Client: My target is the bacterial molybdopterin synthase sulfur carrier subunit, and my starting design is a 94-residue minibinder.

Target: MKIKVKYFLNFKKISGHSKEELFFKNEEVNVQDVFKVLNNKYQIEYKKVVSTGIVMVNNRSINQLKKENTILKDGDELIILPMISGG

Starting design: HEEEEEEEEEEFERFLEQDLTFEEVTEARDRFERRLRRVGLDQNPDFRFITRQLDRLQEKVEETGDPELLEDFIEISRAGMRMFLRFVRDRRRQ

Folding the sequences together gives this model.
């Protein structure tokens, strides 16, 4: 299963990418599974991201969905929008 | 009526798929934010967050002309307007 991740602003600097494809062997992948990878690679923690920014799946906020338990499909796009810190 | 709203949303979605200039994005944001207030979504935490961040980012782009910030401003604006469009469509189908 392939999941696309888009990074903006500070997350581009932290990850070194504007976008990235993550590959999972699992039959079922949720947002929490994606963040386990992001935390391992970049120290991007789910709880911090959702407290200060927005996570979207295919242009839907996960707050509208099932949050960390939102199920992903092959080719889905996850967007991580940070808080823009003082300037 | 509902059919007219769907046509407007399809046109807006097609507009959002184009390469957009700073001016086109700022004009689209004005329409988008007026529609948020009209339907009460301006109080929704996700939309409040995005509009506030876009205000800050727009100011930084205007002050600096930084092409990387401009690219982020355009793409985050696009994402926010797409989120609105999907939110409205999802509610209509429930």
């Amino acid at each position: 299963m392939k999941i696309k991740v888009k990074y903006f602003l500070n997350f581009k600097k932290i990850s070194g990418h504007s976008k990235e494809e993550l590959f999972f062997k699992n039959e079922e992948v949720n947002v929490q599974d994606v963040f386990k990878v992001l935390n391992n690679k970049y120290q991007i923690e789910y709880k911090k991201v959702v407290s200060t920014g927005i996570v979207m799946v295919n242009n839907r906020s996960i707050n509208q969905l099932k949050k960390e338990n939102t199920i992903l499909k092959d080719g889905d796009e996850l967007i991580i929008l940070p808080m823009i810190s003082g300037g | 009526h509902e059919e007219e709203e769907e046509e407007e949303e399809e046109e807006f979605e097609r507009f959002l798929e184009q390469d957009l200039t700073f001016e086109e994005v700022t004009e689209a944001r004005d329409r988008f934010e007026r529609r948020l207030r009209r339907v009460g979504l301006d109080q929704n935490p996700d939309f409040r967050f995005i509009t506030r961040q876009l205000d800050r980012l727009q100011e930084k782009v205007e002050e600096t002309g930084d092409p990387e910030l401009l690219e982020d401003f355009i793409e985050i604006s696009r994402a926010g307007m797409r989120m609105f469009l999907r939110f409205v469509r999802d509610r209509r189908r429930q």

How does the design sit on the target?

Consultant: All structures and effects on binding here are model predictions, with no experiment behind them. The binder uses its third and fourth helices. On helix 3, Phe49, Ile50 and Leu57 cover a hydrophobic surface that includes target Ile54, Leu81, Met83 and Ile84, while binder Asp46 hydrogen-bonds to target Ser61 and Asn63. On helix 4, Ile76 rests against target Phe8, Leu9 and Leu81. Salt bridges flank it, from binder Glu68 and Asp72 to target Lys12 and from binder Asp90 to target Arg60.

Client: What happens with the substitutions F49K and D90Y in the binder?

Consultant: The candidate is level with the starting design in silico, so neither is kept. Like the phenylalanine, binder Lys49 lies against target Thr52, Gly53 and Ile54. It loses target Met83 but hydrogen-bonds to the backbone of Val50 and Gly53, which may compensate. Binder Tyr90 gives up the aspartate's salt bridge to target Arg60 and its hydrogen bond to Gln64.

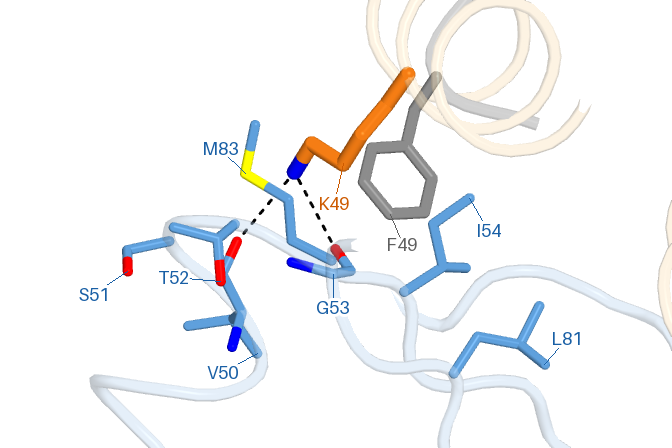
F49K near target Val50, Gly53, Ile54 and Met83, with the old side chain in gray, the new one in orange and target residues in blue. Only one of the repeated predictions is pictured each time, with dashes for its possible hydrogen bonds; the description keeps to bonds found in a majority of the models.

Client: And R56K?

Consultant: It is expected to make little difference, and the starting design stays. Binder Arg56, on helix 3, hydrogen-bonds to the backbone of target Ile84, whereas lysine simply leans on that residue. The charge is preserved, and the hydrogen bond seems dispensable.

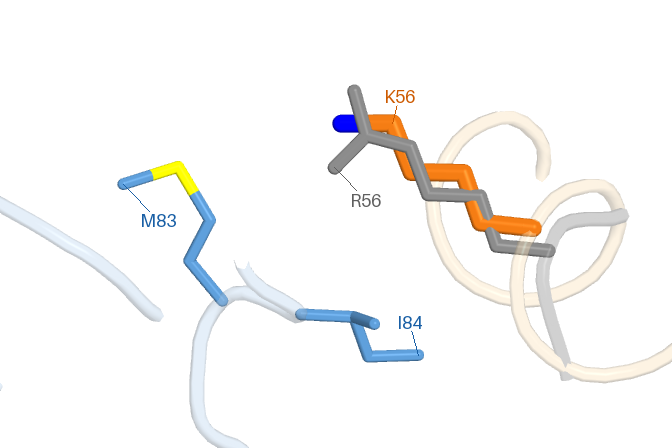
R56K beside target Met83 and Ile84.

Client: What if R56K comes with F49P?

Consultant: That candidate underperforms in silico and is dropped. Binder Lys56 again rests on target Ile84, but binder Pro49 makes no lasting contact where the phenylalanine covered target Thr52, Gly53, Ile54 and Met83. Since R56K alone is neutral, proline is the likely cause. It removes a broad nonpolar contact and, lacking a backbone NH, may also disturb helix 3.

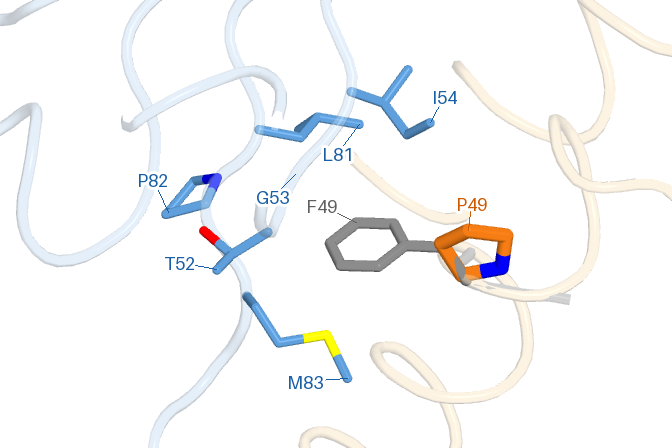
F49P with target Thr52, Gly53, Ile54 and Met83.

Client: How about D46S with D90T?

Consultant: This is expected to be a weaker binder, so both aspartates stay. Binder Ser46 keeps the hydrogen bond to target Ser61 but loses the one to Asn63, along with the contact with Ile54. Binder Thr90 only grazes target Arg60, with no salt bridge and no bond to Gln64. Either substitution could be responsible.

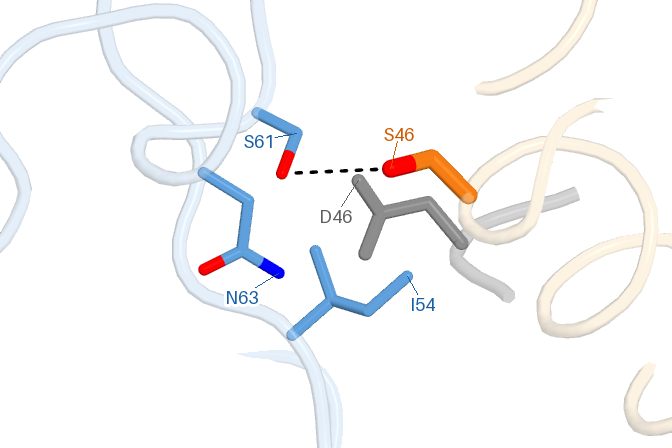
D46S with target Ile54, Ser61 and Asn63.

Client: What do L57Q and I76E do?

Consultant: Together they are expected to hurt, and they are not carried forward. Binder Gln57 still touches target Ile84, as the leucine did. Binder Glu76 stays against target Phe8 and Leu81 but loses Leu9. Burying a carboxylate among nonpolar side chains is probably costly, though its effect cannot be separated from the added polarity at position 57.

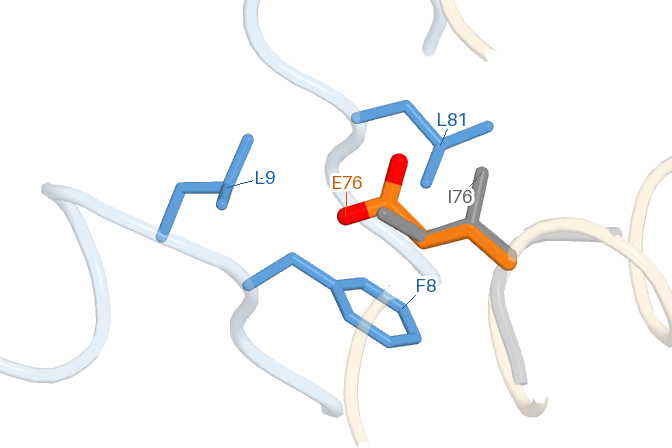
I76E with target Phe8, Leu9 and Leu81.

Client: And D46E with A79S?

Consultant: Predicted binding is about the same, so the starting design remains the best design so far. Binder Glu46 preserves the hydrogen bonds to target Ser61 and Asn63, which may be why the longer acid is tolerated. On helix 4, Ser79, like the alanine, hardly reaches target Met56 and Ile79. Elsewhere, binder Glu75 gains a salt bridge to target Lys6, while binder Met83 loses target Asn59 and Ser61.

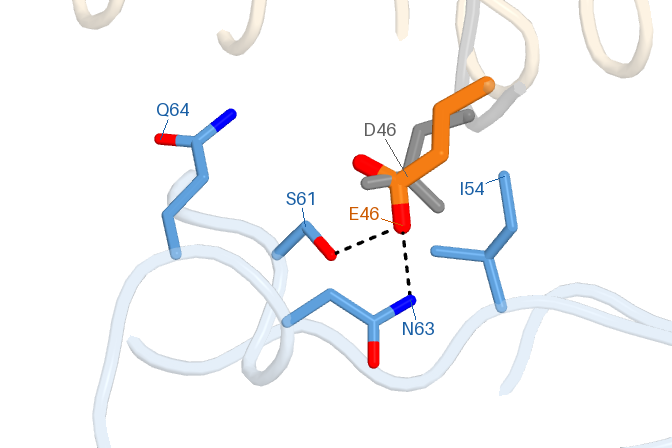
D46E near target Ile54, Ser61, Asn63 and Gln64.

Client: What does F87Y do?

Consultant: It is expected neither to help nor to hurt, and is not kept. Binder Phe87, late in helix 4, lies against target Gln64. Tyrosine only brushes that residue, suggesting that a close fit there is not essential.

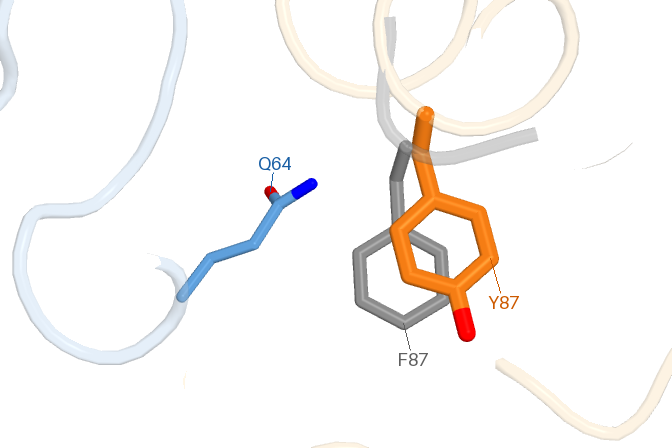
F87Y beside target Gln64.

Client: And F87L, at the same position?

Consultant: Leucine underperforms in silico, so binder Phe87 stays. The contact with target Gln64 fades, but it does with tyrosine too, so that does not explain the result. Nearby, binder Met83 gains target Arg60 and binder Arg86 loses target Asn59, with unclear consequences.

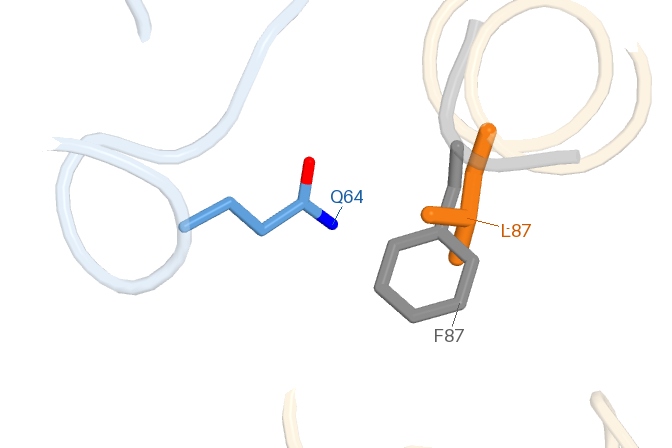
F87L beside target Gln64.

Client: What about A79L with R86Q?

Consultant: This candidate outperforms the starting design in silico and becomes the best design so far. Where the alanine scarcely reached the target, binder Leu79 fits against target Phe8 and Ile79. Binder Gln86 keeps the arginine's contacts with target Asn59 and Arg60 without placing a positive charge beside Arg60. Binder Arg82 and Met83 do lose touch with target Asn59. Filling a hydrophobic gap and easing repulsion are both plausible reasons for the gain, but neither substitution can be credited alone.

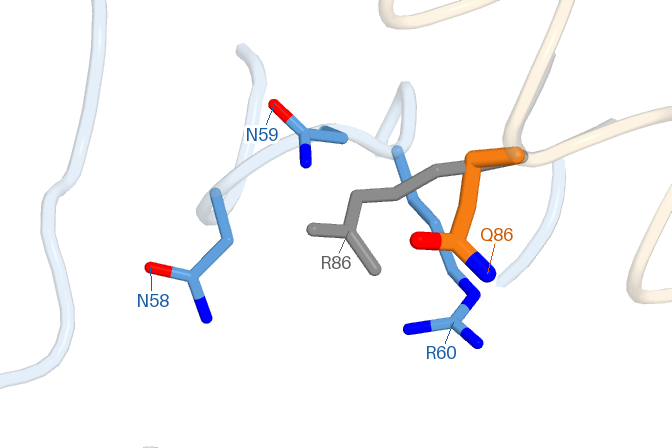
R86Q with target Asn58, Asn59 and Arg60.

Client: With those two in place, what does Q53D do?

Consultant: The candidate ties in silico, and binder Gln53 is retained. On helix 3, aspartate also touches target Met83 and Ile84 and hydrogen-bonds to the Ile84 backbone, so it appears to do much the same job.

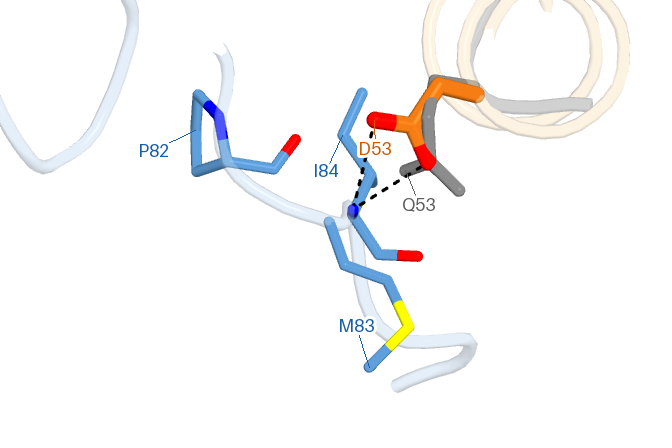
Q53D with target Pro82, Met83 and Ile84.

Client: And E68D with F87T?

Consultant: No real change in binding is expected, and neither is adopted. The shorter binder Asp68 loses the salt bridge to target Lys12, and binder Thr87 makes only faint contact with target Gln64. These interactions near the ends of helix 4 seem to count for little. Tolerance of threonine here also argues against position 87 strictly needing a ring.

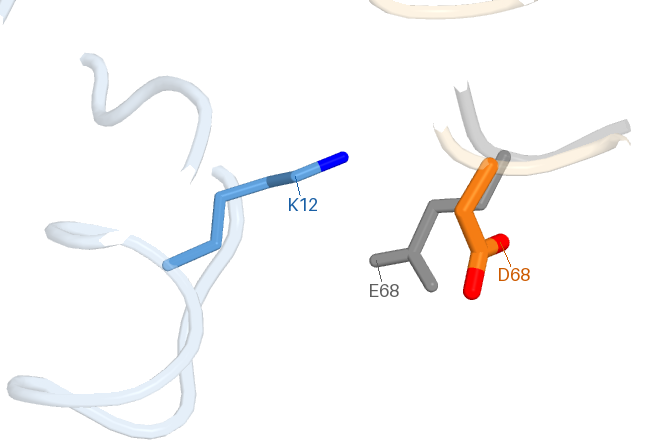
E68D beside target Lys12.

Client: How does L57M fare?

Consultant: It matches the best design so far in silico without replacing it. In that design, binder Leu57 sits against target Leu9 and Ile84. Methionine keeps both contacts, as one might expect of a similarly sized nonpolar side chain.

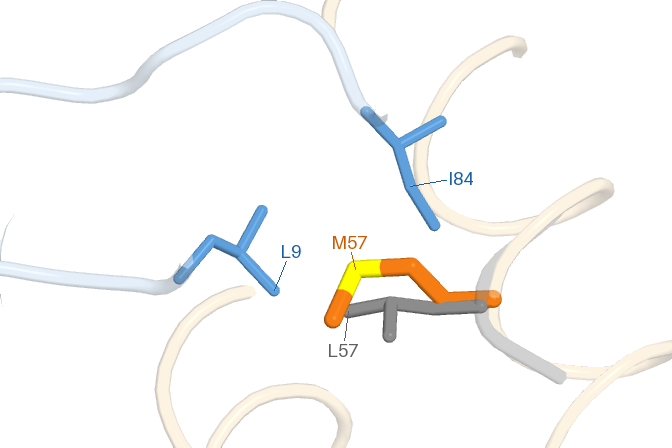
L57M with target Leu9 and Ile84.

Client: And L57K?

Consultant: Lysine is expected to give a weaker binder, so leucine stays. Binder Lys57 has only glancing contact with target Leu9 and Ile84, and binder Asp72 loses its contact with target Phe8 and its hydrogen bond to the Leu9 backbone. Given the result with methionine, this site seems to favor an uncharged, hydrophobic residue.

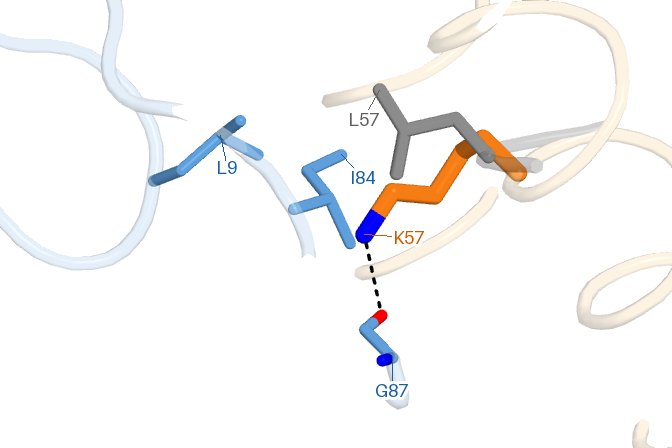
L57K near target Leu9, Ile84 and Gly87.

Client: What does F49Y change?

Consultant: It comes out even in silico and is not kept. Binder Tyr49 still covers target Gly53, Ile54 and Met83, loses Thr52, and adds hydrogen bonds to the backbone of Leu81, Pro82 and Met83. Those bonds may only repay the cost of taking the hydroxyl out of water, or be offset by binder Asp46 and Ile50 losing contact with target Ile54.

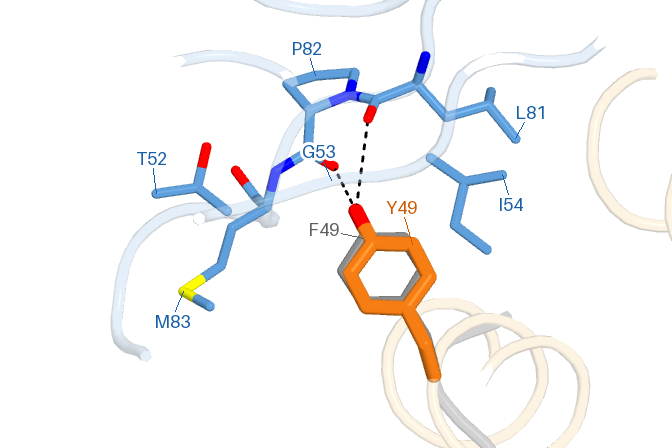
F49Y with target Gly53, Ile54, Leu81, Pro82 and Met83.

Client: What about D46L?

Consultant: That substitution is expected to hurt, and it is discarded. Binder Leu46 still touches target Ile54 and Ser61, but its side chain cannot hydrogen-bond to Ser61 or Asn63. The candidates with leucine or serine here lose the Asn63 bond and fall behind, while the one with glutamate keeps it and holds level. That suggests this polar contact, or the acidic group making it, matters.

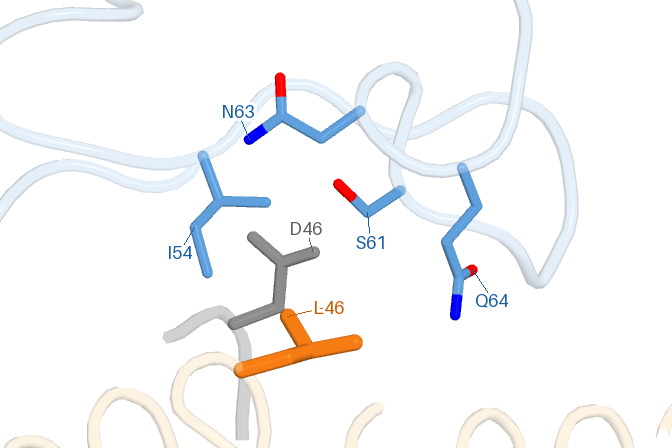
D46L near target Ile54, Ser61, Asn63 and Gln64.

Client: And D72Y?

Consultant: This candidate is expected to be a stronger binder, and the substitution is carried forward. On helix 4, Asp72 touched target Phe8 and Leu9, hydrogen-bonded to the Leu9 backbone and formed a salt bridge with Lys12. Tyrosine gives up those polar links but keeps the packing, extends to target Leu81, Pro82 and Ile84, and hydrogen-bonds to the Pro82 backbone. The ring probably suits this nonpolar surface better than a small charged group. Its neighbors adjust too: binder Glu71 now pairs with target Lys12, and binder Glu68 gains a contact with target Leu9 as binder Leu57 loses one.

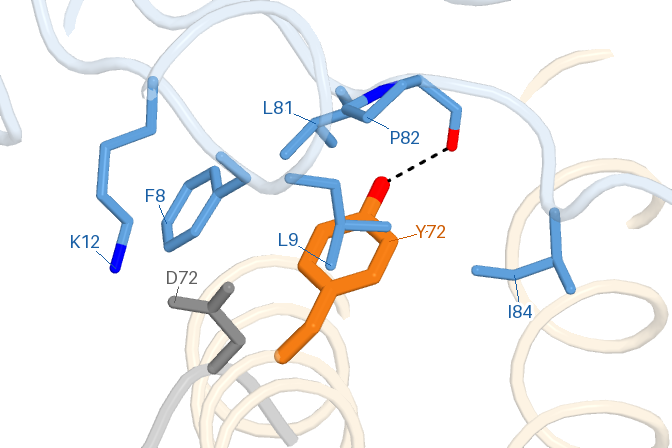
D72Y with target Phe8, Leu9, Lys12, Leu81, Pro82 and Ile84.

Client: Which design is best overall?

Consultant: The one carrying D72Y, A79L and R86Q. It outperforms the starting design in silico by a large margin, and its interface is predicted with confidence.

Final design: HEEEEEEEEEEFERFLEQDLTFEEVTEARDRFERRLRRVGLDQNPDFRFITRQLDRLQEKVEETGDPELLEYFIEISRLGMRMFLQFVRDRRRQ

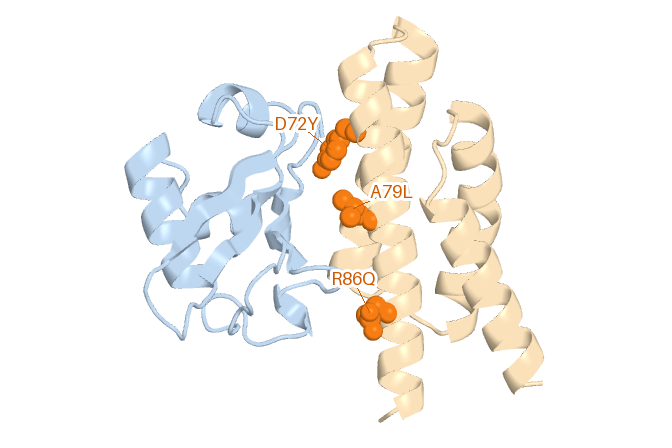
The whole final complex, with the target in pale blue, the binder in pale orange and the side chains from D72Y, A79L and R86Q as orange spheres.

Client: So what does this target want from a binder?

Consultant: The predictions favor broad nonpolar coverage of target Phe8, Leu9, Ile79, Leu81, Pro82 and Ile84. On the binder, that means tyrosine at 72 and leucine or methionine at 57. It probably also means isoleucine at 76 and leucine at 79, though that evidence comes from paired substitutions. Binder position 49 suits a side chain long enough to lie across target Gly53 and Ile54, such as phenylalanine or tyrosine.

Around that core, they favor an acid at binder position 46 that bonds to target Ser61 and Asn63, and possibly a neutral residue at 86 beside target Arg60. Binder positions 53, 56, 68 and 90 accept some variation. What they suggest avoiding in the binder is proline at 49, lysine at 57, leucine at 46 or 87, and, less certainly, serine at 46 or an acid at 76.